# Editing a nanobody against Toll-like receptor 2

Target, Toll-like receptor 2 from Melipona bicolor (possibly a single domain): MRIDARTFRVVFFLRTLDLRNNTIDRIESNAFLPLYNLHKLEPSEKRLHKLGAQQFNGLFVLNRLTLSRNAIANLDPLAFRDCSNLKELHLSGNELTTVPDAPRDLALLKTLNHGENRSSL

Starting binder, a 119-residue nanobody: QVQLQESGGGLVQAGGSLRLSCAASGTISNVLYEGWYRQAPGKQREWVAGIRRFGDLYYADFVKGRFTISRDNAKNTVFLQMNSLKPEDTAVYYCNRVLKIDGEFEFPWGKGTQVTVSS

Backbone model:
Amino acid sequence: MRIDARTFRVVFFLRTLDLRNNTIDRIESNAFLPLYNLHKLEPSEKRLHKLGAQQFNGLFVLNRLTLSRNAIANLDPLAFRDCSNLKELHLSGNELTTVPDAPRDLALLKTLNHGENRSSL
Amino acid sequence: QVQLQESGGGLVQAGGSLRLSCAASGTISNVLYEGWYRQAPGKQREWVAGIRRFGDLYYADFVKGRFTISRDNAKNTVFLQMNSLKPEDTAVYYCNRVLKIDGEFEFPWGKGTQVTVSS
């Protein structure tokens, strides 16, 4: 199942979005763009493999992003360019082999969890 | 505080065009996002289009190709050019912004402008 910018058109007011119990394997570019007031996002699923530059566009107020326990091996350096308010980023339990550059410009970041990553499963 | 005012709505025949404007009062330097939304009678308000602080433009699939969002920074105004209007485009259209002022986020909304498309 994939989500895109149409998925959340009518729920633009959401502050918290938890999608952990869904079969989402693909997040299209700008999928969350309508959610201008989203503070917490948990799209953690076992099926996400990579994050590009545009999936989290528009999440300016986001302070917690949980991507734990997916299959993420690739993280675009610009993935969090709009997420300048991010304080917690949880990437544990993925397929990352190195700590990517993407979170380095997140000046408010207090927590970066990247334990339990595996180079292959 | 920042106040938004839409204008340019009205009655138009199907196939016609309208240009909506969203003017902001007050001086604002940290506009992160500007959006257009609409609400038809009996329906929930829904996202239509947006423009990010870096100029990228975004459209809901159902209006892409017919509507164009643009911004005039000197006038602190955002526009929605609506072409090839259909009766299902009949709604109150609202603009909103995401602002960061003194470290706090604000989400001002306009009061809306009515668009009515007759067949």

The site is mostly loop. The target offers nonpolar surface at F12, L33, P34, Y36, F60 and V61, amides at N30, N37, N57 and N85, and charges at R6, R9, R81 and D82. The starting binder meets it with its framework and all three CDR loops. Numbering is sequential along each chain and follows no antibody scheme.

All structures and binding outcomes here are computed predictions, not experimental measurements. Each mutant is made from and compared with the current lead, the best design so far, beginning with the starting binder.

Mutant 1. F54V with F107A is less likely to bind, by the model. In the current lead, F107 in CDR3 lies against target Y36, N37 and V61, while F54 in CDR2 has no stable contact. The mutant cannot be placed reliably on the target. Trimming F107 to a methyl group plausibly costs packing, but the two edits are not separated.

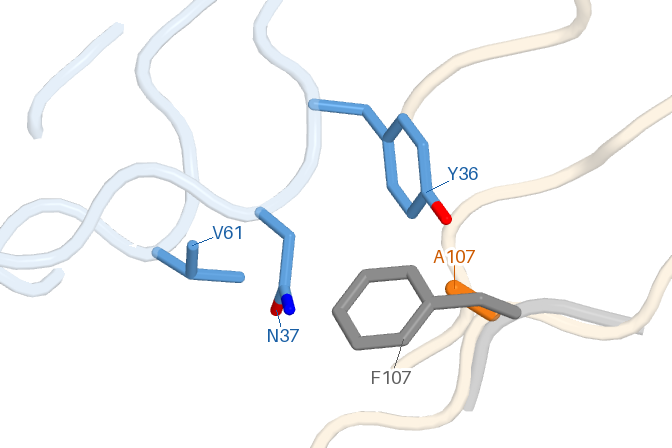
Binder edit F107A, with the old side chain in gray, the new one in orange, and target Y36, N37 and V61 in blue. The close-ups each come from a single predicted structure, whose polar contacts are dashed; the description keeps to bonds found in a majority of the models.

Mutant 2. L32W with F105Y is inferior by the score. Binder L32 in CDR1 and F105 in CDR3 both rest on target F60, and F105 also reaches target V61 and N85. Both edits add bulk near the same ring, so crowding is possible, but the mutant's pose is too uncertain to show it.

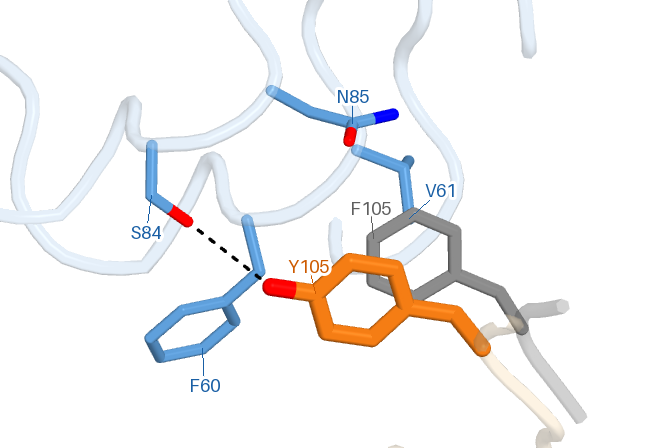
Binder edit F105Y beside target F60, V61, S84 and N85.

Mutant 3. F105L alone is predicted to bind more weakly. The ring that covers target F60, V61 and N85 becomes a smaller aliphatic group, and no dependable pose results. Leucine is still hydrophobic, which suggests that the ring's size or flat shape matters.

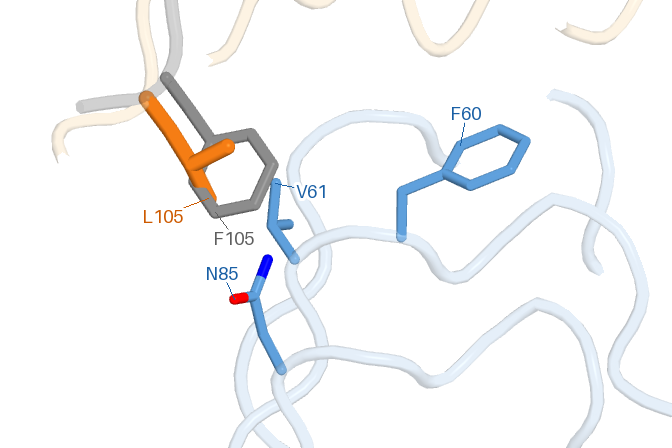
Binder edit F105L with target F60, V61 and N85.

Mutant 4. F105R with F107L is less likely to bind, by the model. CDR3 gives up the rings that span target Y36, N37, F60, V61 and N85, and the mutant's placement is unresolved. A charged arginine probably suits target F60 and V61 poorly, though its share of the loss is not isolated.

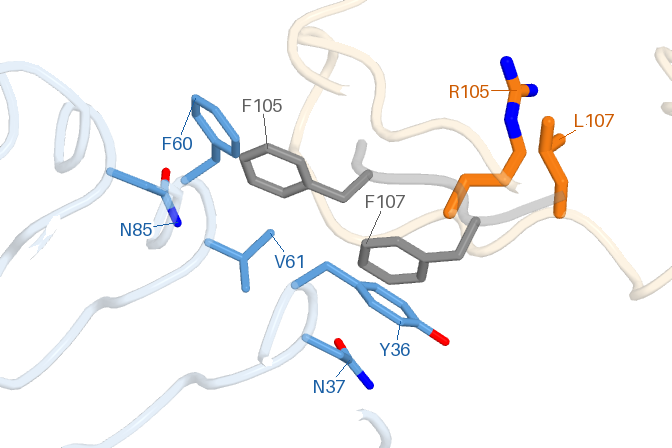
Binder edits F105R and F107L, laid onto the earlier design's pose, with target Y36, N37, F60, V61 and N85.

Mutant 5. F105I is inferior by the score. As with leucine, the ring's contacts with target F60, V61 and N85 give way to an uncertain pose. Two differently branched aliphatic side chains now fall short, strengthening the inference that this patch prefers phenylalanine.

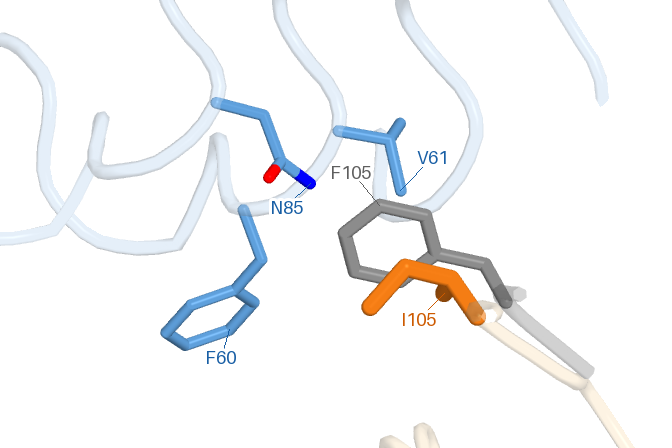
Binder edit F105I near target F60, V61 and N85.

Mutant 6. R52N with K100T is predicted to bind more weakly. In the current lead, R52 in CDR2 forms a salt bridge with target D82 but sits near the like charge of target R81. K100 in CDR3 only grazes target N85. The edits remove two positive charges, and without a trustworthy pose the loss cannot be assigned to either.

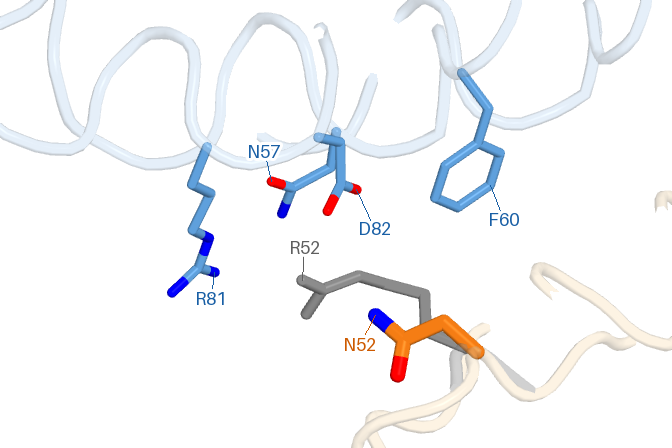
Binder edit R52N, laid onto the earlier design's pose, with target N57, F60, R81 and D82.

Mutant 7. F54Y is about level by the score. Neither ring makes a lasting contact with the target, so the added hydroxyl apparently has nothing to engage. The starting binder remains the current lead.

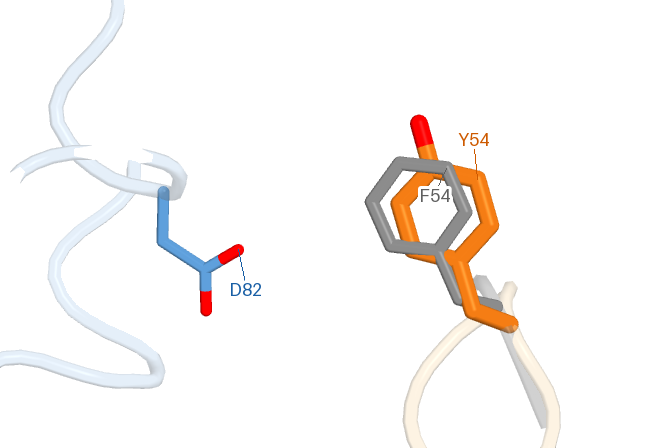
Binder edit F54Y, shown with target D82.

Mutant 8. Y58V with N96L is predicted to bind far more tightly and becomes the current lead. In CDR2, V58 keeps the tyrosine's contacts with target N30 and L33. In CDR3, L96 packs against target Y36, which the asparagine only brushes. Binder Y37 trades its packing on that ring for a hydrogen bond to the backbone of target P34. Target N57 gains packing from binder R52 and a hydrogen bond from binder D56. A nonpolar partner for target Y36 and a smaller residue that lets CDR2 settle may both help, but neither edit is tested alone.

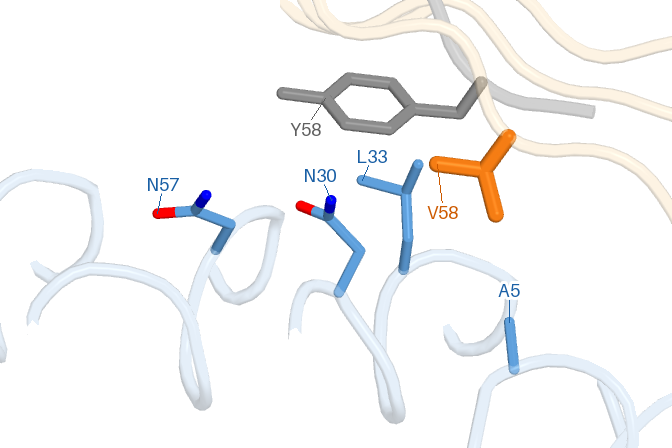
Binder edit Y58V with target A5, N30, L33 and N57.

Mutant 9. F107N is far less likely to bind, by the model. The asparagine still touches target Y36 and hydrogen-bonds to target N37, but loses target V61. Binder W47 shifts from target A5 and R9 toward L33, and binder R52 replaces D56 as the hydrogen-bond partner of target N57. A small polar amide probably buries too little surface to replace the ring.

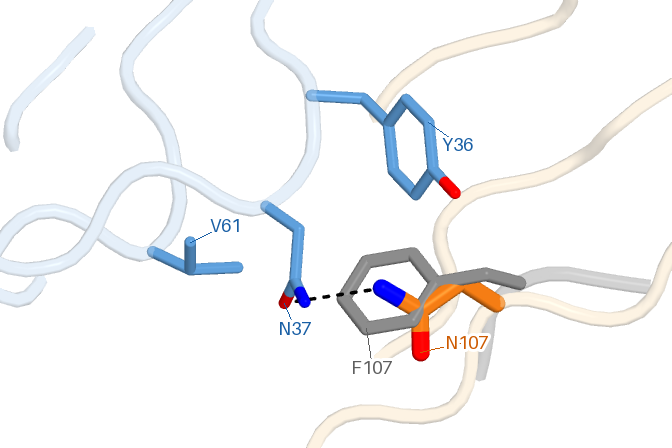
Binder edit F107N beside target Y36, N37 and V61.

Mutant 10. L96Y is far inferior by the score. Leucine sits against target Y36, whereas the tyrosine mutant has no reliable placement. The larger, stiffer side chain may not fit this space at the base of CDR3.

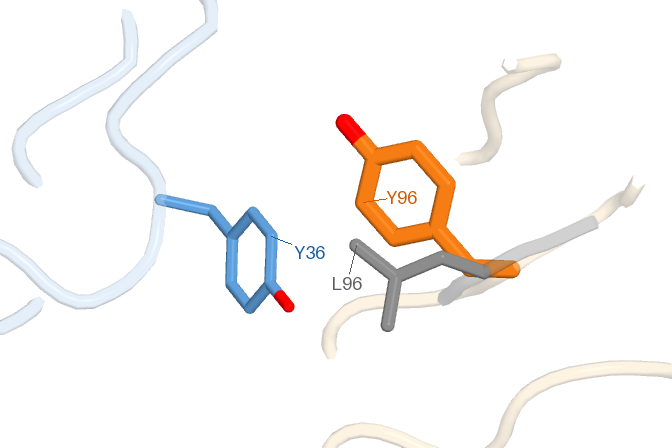
Binder edit L96Y next to target Y36.

Mutant 11. L32W with V98L is predicted to bind more weakly. Binder W32 meets target F60 just as leucine does, while position 98 in CDR3 moves its contact from target Y36 to F60. Two enlarged side chains may compete for room at that ring, though the pair does not reveal what each costs.

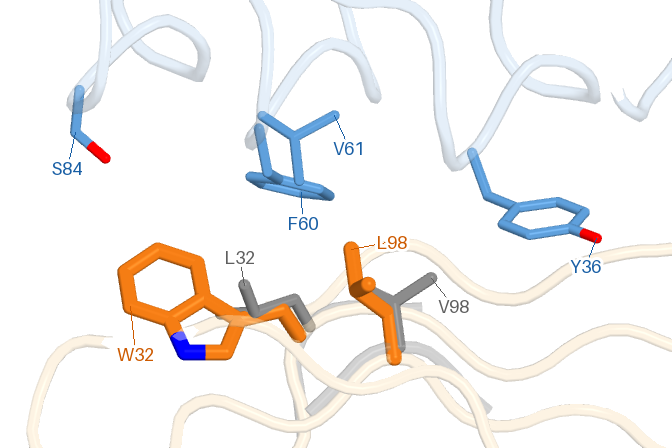
Binder edits V98L and L32W with target Y36, F60, V61 and S84.

Mutant 12. R52N alone is more likely to bind, by the model, and joins Y58V and N96L in the current lead. The arginine lies along target L33, N57 and D82, pairing with D82 at the price of approaching target R81. The asparagine keeps the L33 contact and hydrogen-bonds to target N30. Binder R53 takes over the salt bridge, and binder F54 gains packing on target N57 and R81. The hydrogen bonds from binder Y37 to target P34 and from binder D56 to target N57 disappear. The likely benefit is less charge repulsion with the ion pair preserved. Mutant 6 may differ because it includes K100T or lacks Y58V and N96L.

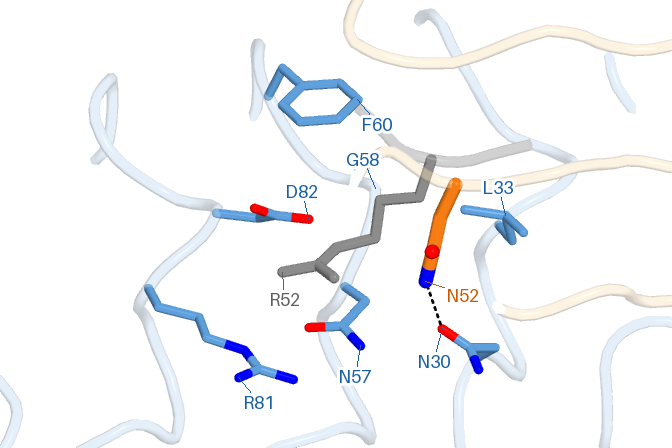
Binder edit R52N among target N30, L33, N57, R81 and D82.

Mutant 13. D56L is predicted to bind far more weakly. In the current lead, D56 in CDR2 hydrogen-bonds to target N30, whereas leucine cannot and only skims target N30 and Q54. Binder N52 also loses its bond to N30, and binder F54 leaves target N57 and D82. The aspartate therefore seems to hold its neighbours in position.

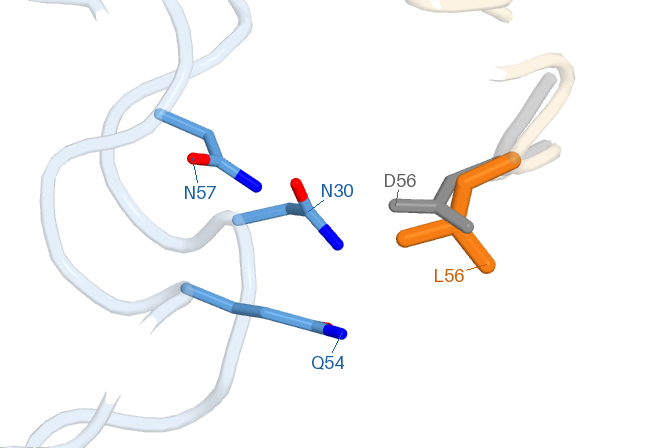
Binder edit D56L with target N30, Q54 and N57.

Mutant 14. R53Y with D56F is inferior by the score. In CDR2, Y53 replaces the salt bridge to target D82 with a hydrogen bond and lies against target F60 and D82. Binder F56 hardly reaches target N30, and binder N52 and F54 lose the same contacts as in mutant 13. That repeated pattern points to the missing aspartate, leaving the effect of R53Y unknown.

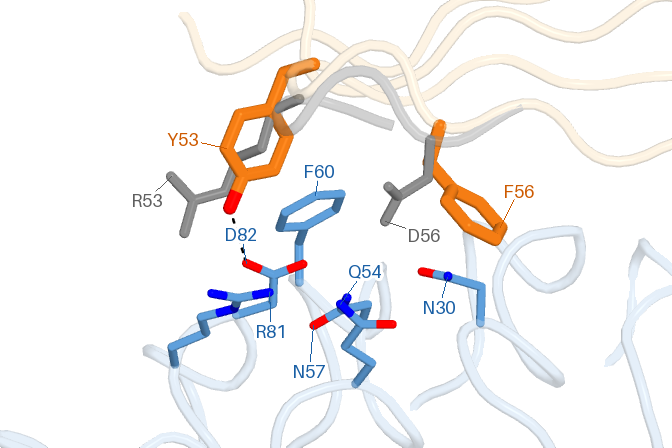
Binder edits R53Y and D56F with target N30, N57, F60 and D82.

Mutant 15. F107L is about as likely to bind as the current lead, by the model, and is not kept. Leucine holds target Y36 and N37 but not V61. Binder Y37 and W109 gain hydrogen bonds to the target's P34 backbone and Y36 respectively, binder R53 reaches target F60, and binder V98 leaves target Y36. Position 107 appears not to need a ring, which casts suspicion on F105R in mutant 4, although the background differs.

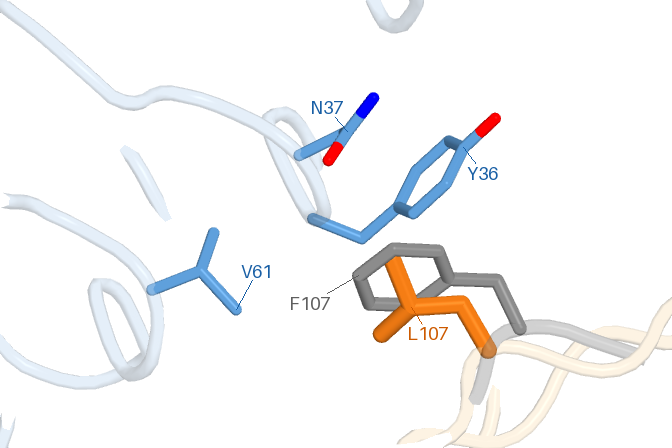
Binder edit F107L near target Y36, N37 and V61.

Mutant 16. F54S with F105L is predicted to bind more weakly. Binder F54 now covers target N57, R81 and D82, while serine makes only glancing contact with R81. Binder L105 keeps target F60 but loses V61. The hydrogen bonds gained in mutant 15 appear again, but binder D56 loses its bond to target N30 and binder V98 leaves target Y36. Since F105L is unfavorable alone in mutant 3, the cost of F54S stays uncertain.

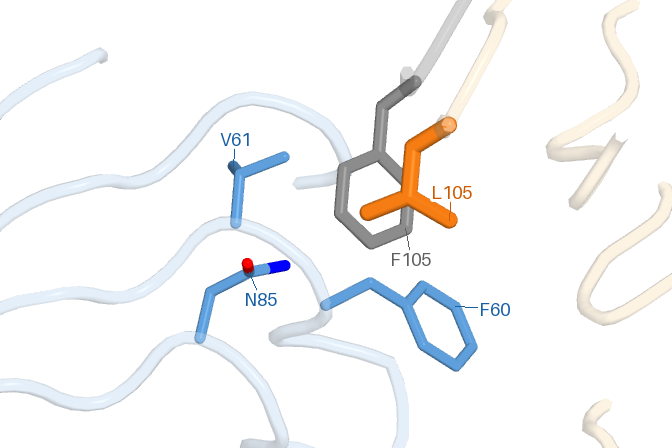
Binder edit F105L beside target F60, V61 and N85.

Mutant 17. F107H is essentially unchanged by the score, so F107 stays. Histidine rests on target Y36, hydrogen-bonds to target N37 and gives up target V61. Binder Y37 regains its bond to the target's P34 backbone, and binder Q44 touches target V10. The direct contacts match those of asparagine in mutant 9, so they do not explain the different outcomes. The ring's greater surface may matter, as may the intervening R52N.

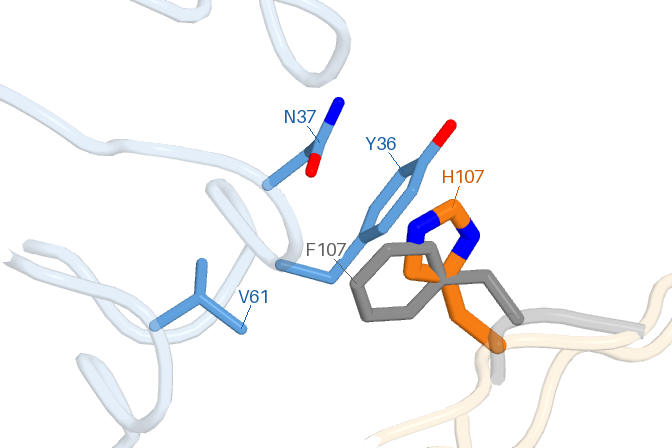
Binder edit F107H with target Y36, N37 and V61.

Mutant 18. V98L alone is predicted to bind about as tightly and is not carried forward. Valine in the current lead touches target Y36 and F60, and leucine only F60. Binder R53 gains contact with target F60, while binder V58 loses target L33. The extra carbon seems to redistribute packing without improving it.

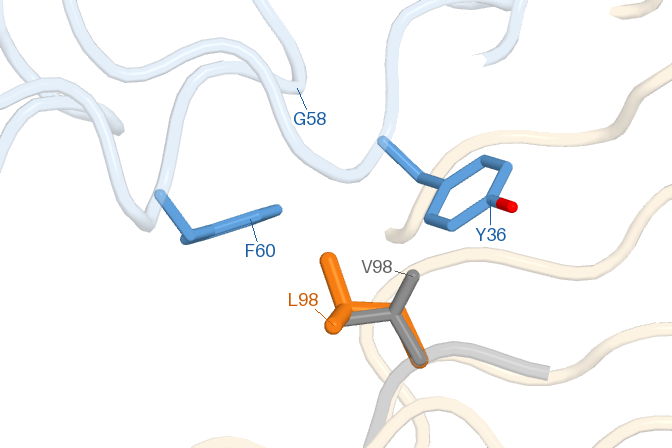
Binder edit V98L near target Y36, G58 and F60.

Mutant 19. L32Y is roughly equal by the score, and the current lead stands. Tyrosine lies against target F60 as leucine does. Binder R53 gains a hydrogen bond to the backbone of target R81, and binder V98 loses target Y36. Position 32 appears to accept a larger side chain without profiting from it.

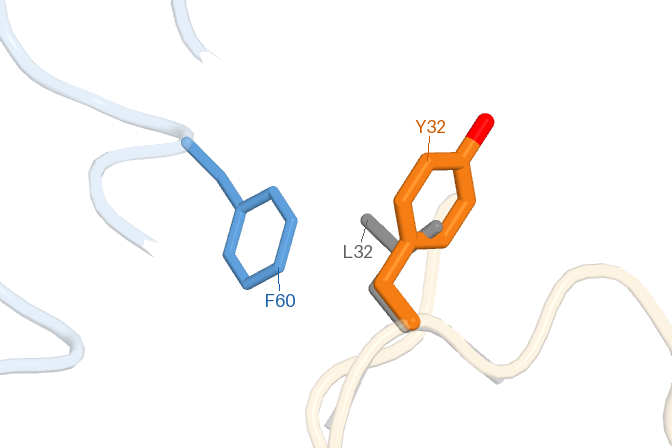
Binder edit L32Y next to target F60.

The best design overall is mutant 12, which carries R52N, Y58V and N96L. It is predicted to bind far more tightly than the starting binder, and its interface is modelled with confidence.

Final sequence: QVQLQESGGGLVQAGGSLRLSCAASGTISNVLYEGWYRQAPGKQREWVAGINRFGDLVYADFVKGRFTISRDNAKNTVFLQMNSLKPEDTAVYYCLRVLKIDGEFEFPWGKGTQVTVSS

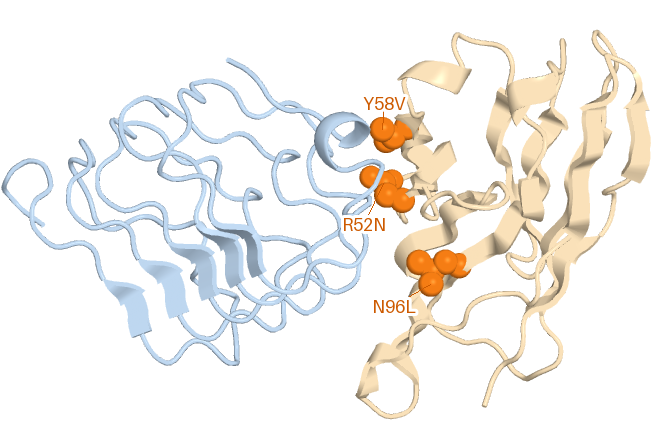
The whole final complex, with the target in pale blue, the binder in pale orange, and the side chains changed by R52N, Y58V and N96L as orange spheres.

The predictions favor a binder that covers the target's exposed aromatic rings with well-sized nonpolar side chains. At binder position 105, against target F60 and V61, they prefer phenylalanine to leucine or isoleucine. Leucine at 96, on target Y36, and valine at 58, on target N30 and L33, are favored as a pair. Position 107 seems to need moderate bulk against target Y36, with phenylalanine, leucine and histidine about equal. Beside target F60, single edits show that binder position 32 accepts leucine or tyrosine and 98 accepts valine or leucine.

In CDR2, the predictions favor short polar side chains at 52 and 56, where asparagine and aspartate both hydrogen-bond to target N30. In that arrangement binder R53 pairs with target D82, and binder F54 covers target N57, R81 and D82.

The framework supplies much of the remaining modelled interface, though no edit tests it. Binder E46 and D61 form salt bridges with target R9 and R6 respectively, binder W47 shares a backbone hydrogen bond with target R9, and binder Y37, R45 and W109 surround target F12.

On the binder, the predictions argue most strongly against tyrosine at 96, asparagine at 107 and leucine in place of D56. They also disfavor removing the ring at 105, both combinations containing W32 and, once V58 and L96 are present, an arginine at 52 close to target R81.